# Side-chain replacements in a minibinder against a pentapeptide repeat protein

The target is a pentapeptide repeat-containing protein from Cyanobacteriota.

Target sequence: MRANFRKAHLNQSVLRDANLTRAYLGDAHLEEADIRGATFKFAYLSQANLKGANLCGANLTDAKISEEQLAQAKTNWATILPSGKRRIW

Starting binder sequence: SHLSAEEKEKLKKAVRLLRRAAERLIKGATKSEVEGLMEKASSYGVKQAGEIVNDLKEVINEEGQSRERQVKKLKMFIEYLDEIMEALEQ

Co-folded model of the target and the binder:
């Protein structure tokens, strides 16, 4: 089942460890949301506003999200990028 | 990121020390028992090593976590270190 959050107003919401696998989040408003540890595997995040959102520990494997969108959010060593890998220096 | 050969070797040494620290913590060592390893990893003067040390400290110092949750994070941290080592050996 695929949840539909297109254009949803989720600013400052708390979605820690949420299962958002394959969710539709296009154009969603997620400013300052606490989404630590959530899984976004195969989720559609195109044009979602992630400014200030906390993605530490989130799993973004195969998610549709741009580098620009990721740069707006907080990530850490535990965040899994769309490539399926963690950030390496 | 472009690291010199010297910086890569220092970072590899730091990663190996931090891996050992994480393994000891999984086995029940205290924070104080691994502090020497973390200090040595920071001492090589490579910025990336200091950042990784801080990441481990965040795992160790997280308030309110159960032992089980900490062990899970330490295992994830070892996977991260193995990925870094693999990248450095290319």

All structures and binding changes described here are computational predictions, not experimental observations.

1. The first candidate makes the replacements D55L, Y80E and E83W in the starting binder, which serves as the template until bettered. Predicted affinity falls sharply, and no reliable bound arrangement emerges. In the template, D55 in helix 3 rests against target W77. In helix 4, Y80 lies against target W77, R86 and I88, and E83 forms a salt bridge with R86. Removing an aromatic ring and a charge pair together plausibly explains the decline.

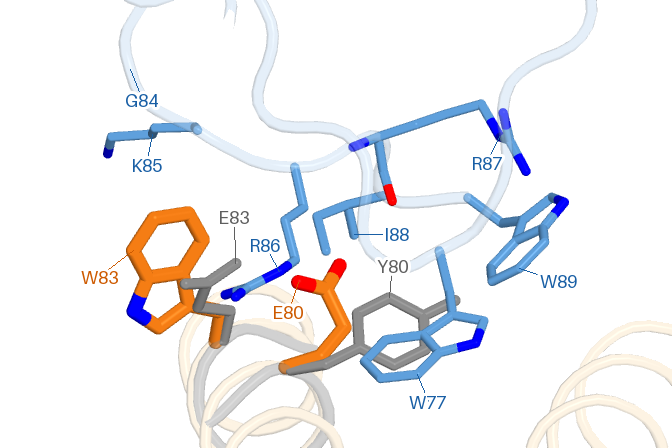
Y80E and E83W laid onto the template's pose near target W77, R86 and I88, with old side chains gray, new ones orange and target residues blue. Each close-up shows one of several predicted models, with close polar atoms joined by dashes; the text counts only contacts that most of the models share.

2. The candidate combining D55L and R69K is predicted to bind more loosely than the template. Its placement is uncertain, so the new contacts are unknown. R69, in helix 4, only grazes target D17, and lysine preserves its charge. Leucine may fit poorly beside target W77, but the two effects cannot be separated.

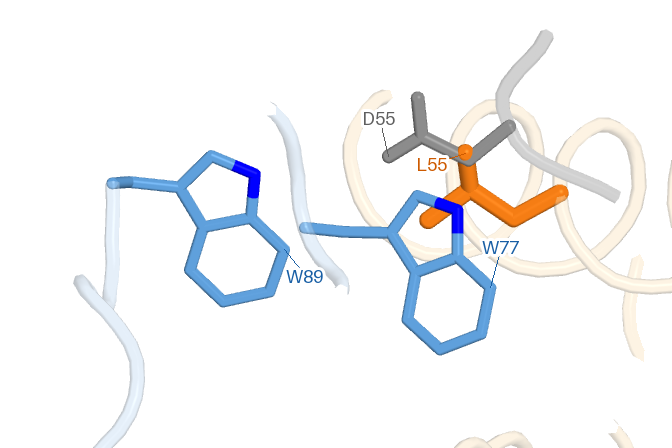
D55L with target W77 and W89.

3. With R69K and E83R, modelled affinity is compromised, and the binder finds no dependable position. Arginine at 83 would set a positive charge against target R86 where glutamate supplied a negative one, a likely source of repulsion.

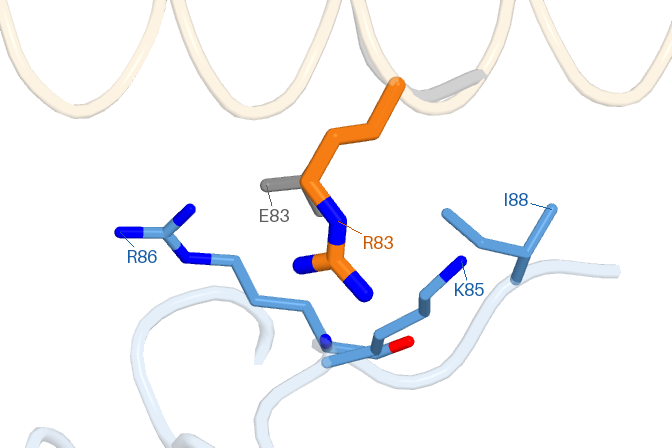
E83R laid onto the template's pose, with target K85, R86 and I88.

4. For the Y80L and E83W candidate, predicted affinity drops steeply, again without a trustworthy complex. Leucine is hydrophobic but lacks tyrosine's flat face, and tryptophan cannot form the salt bridge with target R86. Greasy side chains alone appear insufficient here.

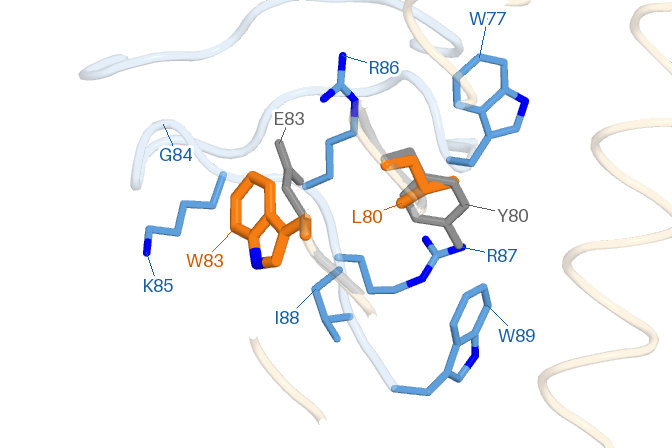
Y80L and E83W laid onto the template's pose, with target W77, R86 and I88.

5. The D55K and M76F candidate is expected to be a weaker binder than the template, and its docking is unresolved. Both original residues touch target W77, with M76 reaching it from helix 4. A longer lysine and a rigid phenylalanine may crowd the tryptophan.

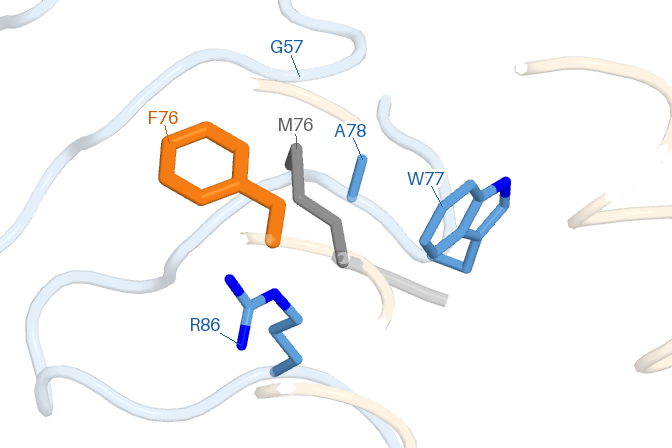
M76F with target G57, W77, A78 and R86.

6. S1V with V59K compromises computed affinity and leaves the binding mode uncertain. The N-terminal S1 has no lasting target contact, whereas V59 in helix 3 sits against target W77. Exchanging this compact nonpolar contact for a charged chain is the more probable cause.

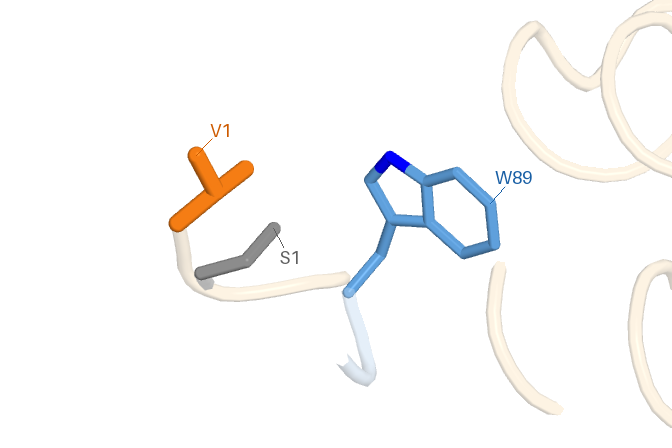
S1V laid onto the template's pose, with target W89.

7. For R69E with E89N, predicted affinity stays about level, and the template is kept. Position 69 loses its faint contact with target D17, while binder position 89, in helix 4, engages the target neither before nor after. Tolerance of a charge reversal suggests that R69 contributes little in this template.

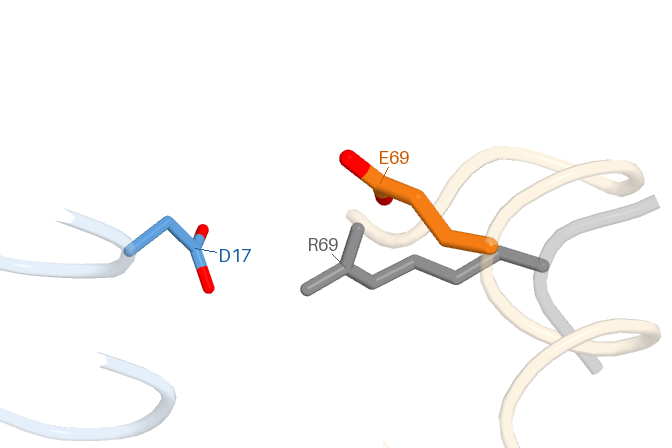
R69E with target D17.

8. The candidate carrying V59K and Y80H is predicted to bind less tightly, with no convincing pose. Both positions border target W77. Histidine keeps a ring at 80, but a smaller, more polar one that may cover target W77, R86 and I88 less well. Lysine at 59 could equally be responsible.

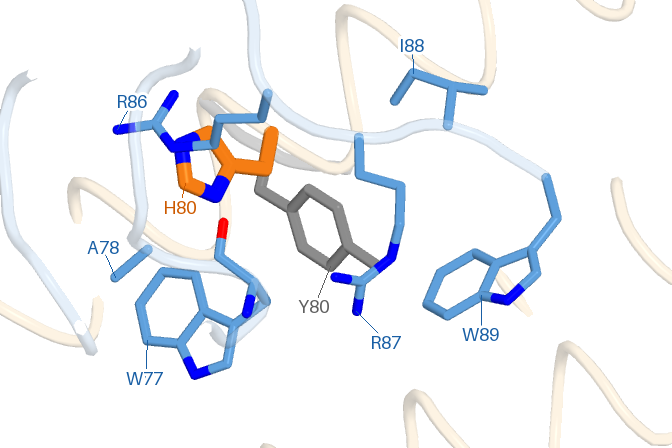
Y80H laid onto the template's pose, with target W77, R86 and I88.

9. With D55A, K73F and M76A, modelled affinity improves greatly, and this candidate becomes the template. A55 still touches target W77, without placing a charge against the ring, while A76 only skims W77 and R86. In helix 4, K73 scarcely reached W77, but F73 settles onto target G57 and A78, whose minimal side chains leave room for a ring. Binder E58 gains a hydrogen bond to W77, and K72 gains both a salt bridge with target D17 and a hydrogen bond to the backbone of target G37. The alanines may permit a closer fit, although no replacement can be credited alone.

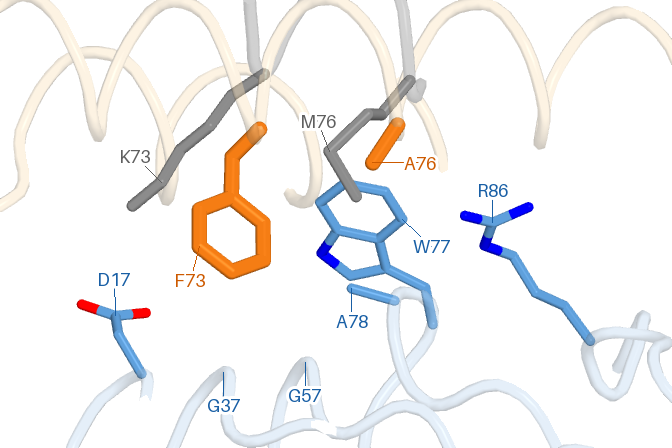
K73F and M76A with target D17, G37, G57, W77, A78 and R86.

10. For R69N with E79Y, predicted affinity falls far below that of the new template, and no credible complex forms. In this template R69 makes a salt bridge with target D17, and E79 in helix 4 makes another with target R86. Neutral replacements remove both charge pairs, which probably accounts for the loss.

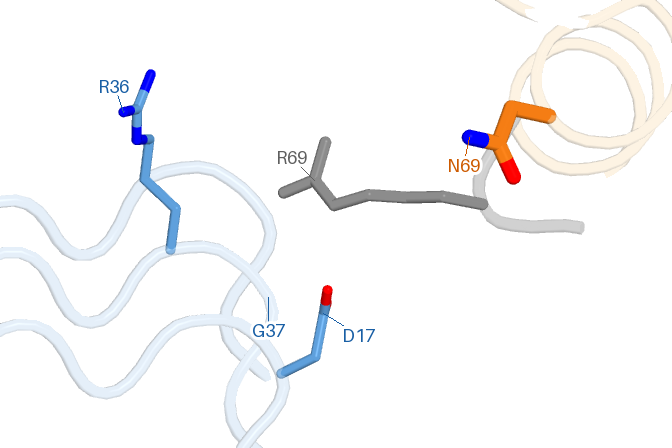
R69N with target D17, R36 and G37.

11. The E62Q and K72I candidate is expected to bind much more weakly. Loop residue 62 gives up a marginal contact with target R36. Isoleucine at 72, lacking an amino group, keeps neither the salt bridge with target D17 nor the bond to the G37 backbone, and binder F73 slips off target A78. K72 therefore seems to help anchor its aromatic neighbour.

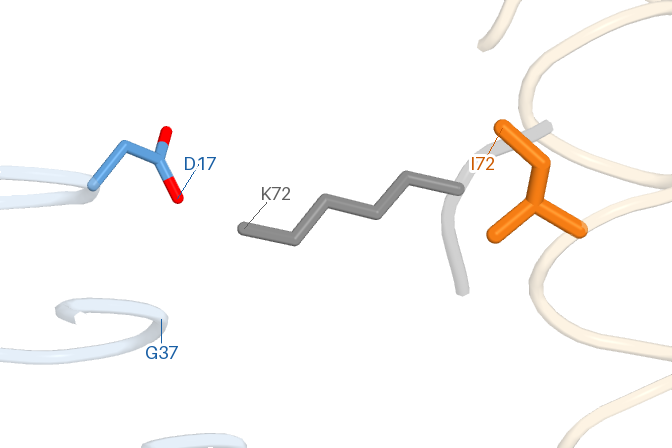
K72I with target D17 and G37.

12. A76T with A87K compromises computed affinity. T76 presses on target W77 more fully than alanine did, and K87 in helix 4 newly hydrogen bonds to the backbone of target W89. Binder E58 gains a bond to target N76, while E83 loses one to the backbone of target R86. These contacts, mostly gains, do not readily explain the decline.

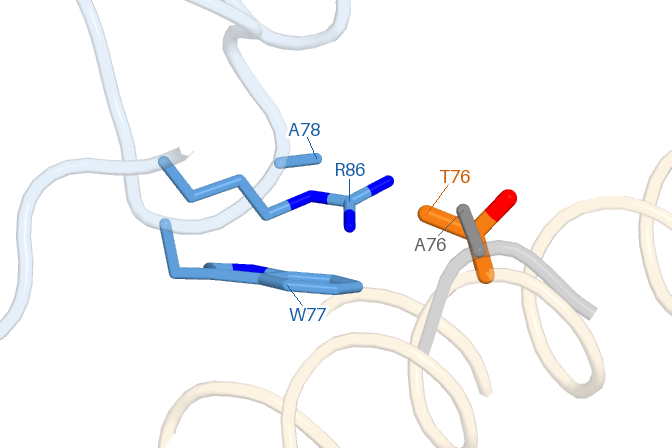
A76T with target W77, A78 and R86.

13. For E58R, F77S and Y80W together, predicted affinity falls heavily, and the binder cannot be placed reliably. All three positions meet target W77 in the template, E58 from helix 3 through a hydrogen bond and the other two from helix 4 through their rings. Arginine cannot accept that bond, serine removes a ring, and tryptophan may be too bulky, so the site is probably disrupted from several sides.

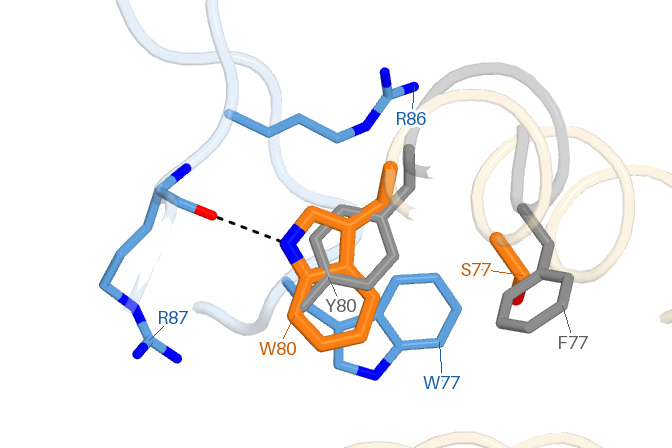
Y80W and F77S with target W77, R86 and R87.

14. The candidate with I52L, K72R and F73V is predicted to bind more loosely. L52, in helix 3, maintains contact with target W89. R72, despite its charge, holds neither target D17 nor G37, and V73 touches target W77 instead of G57 and A78. Binder E58 loses its bond to W77, and E83 its packing against target R86. Binder E62 gains a salt bridge with target R16, but R69 approaches that same positive charge. Side-chain shape apparently matters at 72 and 73, beyond charge or hydrophobicity.

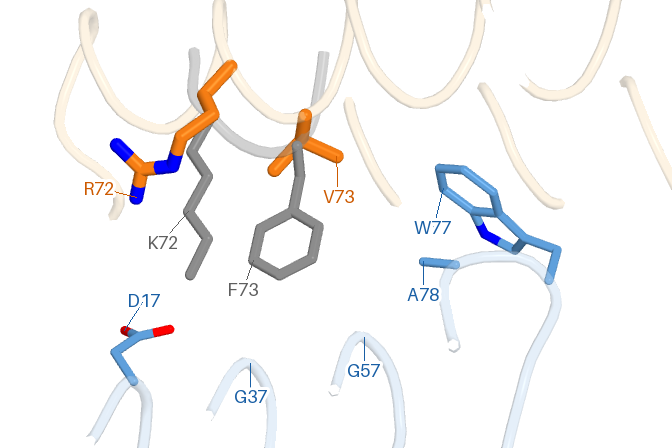
F73V and K72R with target D17, G37, G57, W77 and A78.

15. With E58Q, R69Y and F73H, modelled affinity is severely compromised. Q58 preserves the hydrogen bond to target W77, but Y69 only brushes target D17, and H73 leaves target G57 and A78 for a faint contact with W77. The unchanged K72 loses its hold on target D17 and G37, suggesting that positions 69, 72 and 73 act together.

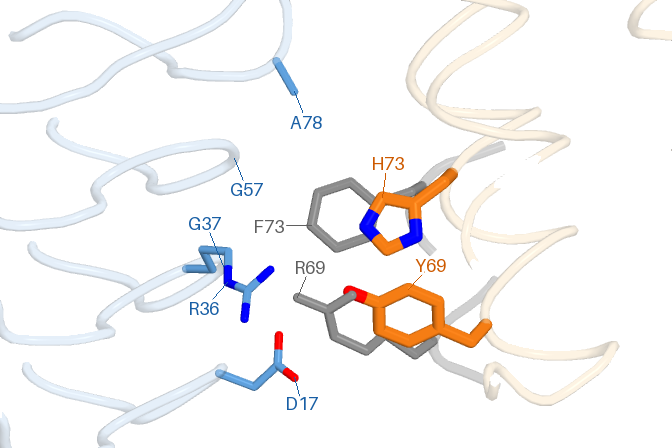
F73H and R69Y with target D17, R36, G37, G57 and A78.

16. For Q48F with Y80V, predicted affinity drops markedly, and the bound geometry is undetermined. Q48, in helix 3, lies against target W89, and Y80 against target W77 and R86. Valine is probably too short to span that pair, and any effect of F48 is obscured.

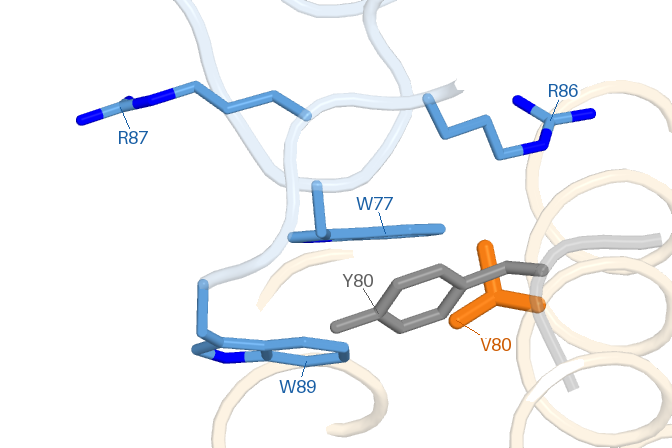
Y80V with target W77, R86 and W89.

17. The Q48K and R69H candidate is predicted to bind more tightly and becomes the template. K48 stays against target W89 and adds a hydrogen bond to the backbone of target I88. H69 replaces the salt bridge to target D17 with a hydrogen bond and close packing. Binder S1, F73 and E83 gain contacts with target W89, G37 and I88, respectively, while I52 and I84 leave W89 and E83 loses its bond to the target R86 backbone. A better fit around both replacements may outweigh these losses.

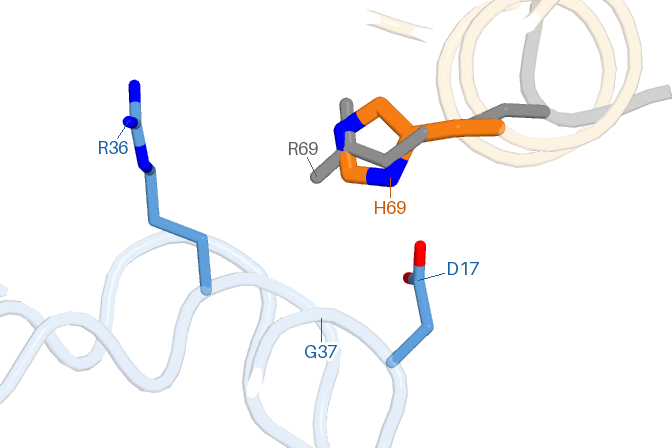
R69H with target D17, R36 and G37.

18. With E58D and E68A, computed affinity improves, and both replacements are retained. E58 only grazes target W77 in the template, and the shorter D58 has no persistent contact. Position 68, in helix 4, stays clear of the target as either residue. Direct contacts do not explain the gain.

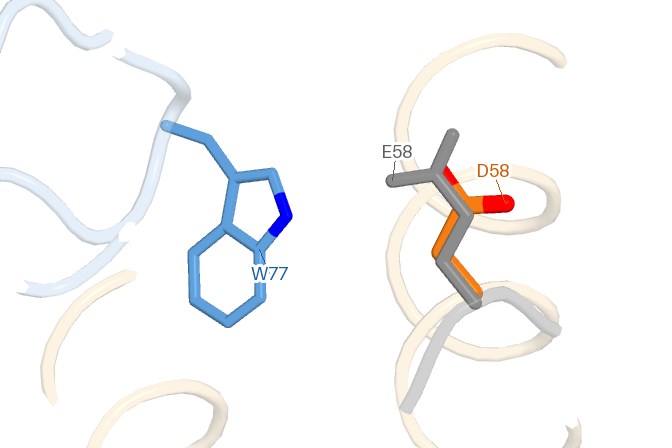
E58D with target W77.

Candidate 18 is the best design overall, with a confidently modelled interface and much stronger predicted binding than the starting binder. It carries Q48K, D55A, E58D, E68A, R69H, K73F and M76A.

Final binder sequence: SHLSAEEKEKLKKAVRLLRRAAERLIKGATKSEVEGLMEKASSYGVKKAGEIVNALKDVINEEGQSRAHQVKFLKAFIEYLDEIMEALEQ

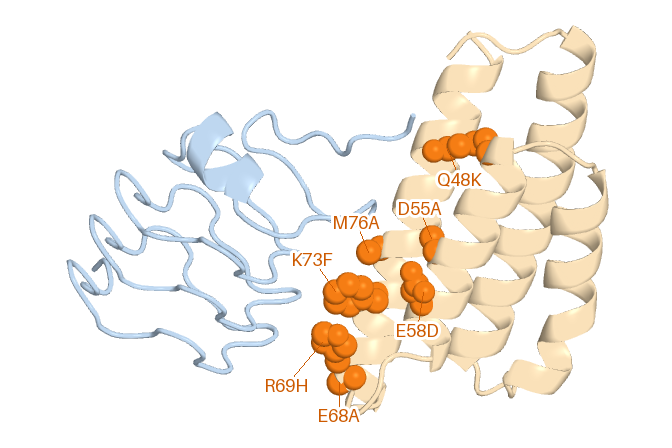
The whole final complex, with the target pale blue, the binder pale orange and side chains that differ from the start as orange spheres.

Since every candidate combines replacements, preferences at individual positions remain inferences. Around target W77, the predictions favor small nonpolar residues at binder positions 55 and 59, the rings of F77 and Y80, and alanine at 76 alongside. Target R86 is best served by the acidic E79 and E83. Near target D17, R36 and G37, the favored arrangement is glutamate at 62, histidine at 69 and lysine at 72, with phenylalanine at 73 covering target G37, C56, G57 and A78. Lysine at 48 suits target I88 and W89, offering a backbone hydrogen bond and a long chain to lie against the ring, with nonpolar support from binder L11, I84 and L88.

The predictions argue against larger residues at 55 or 76, lysine at 59, and loss of the negative charges facing target R86. They also disfavor replacing Y80, K72 or F73, even with chemically related side chains.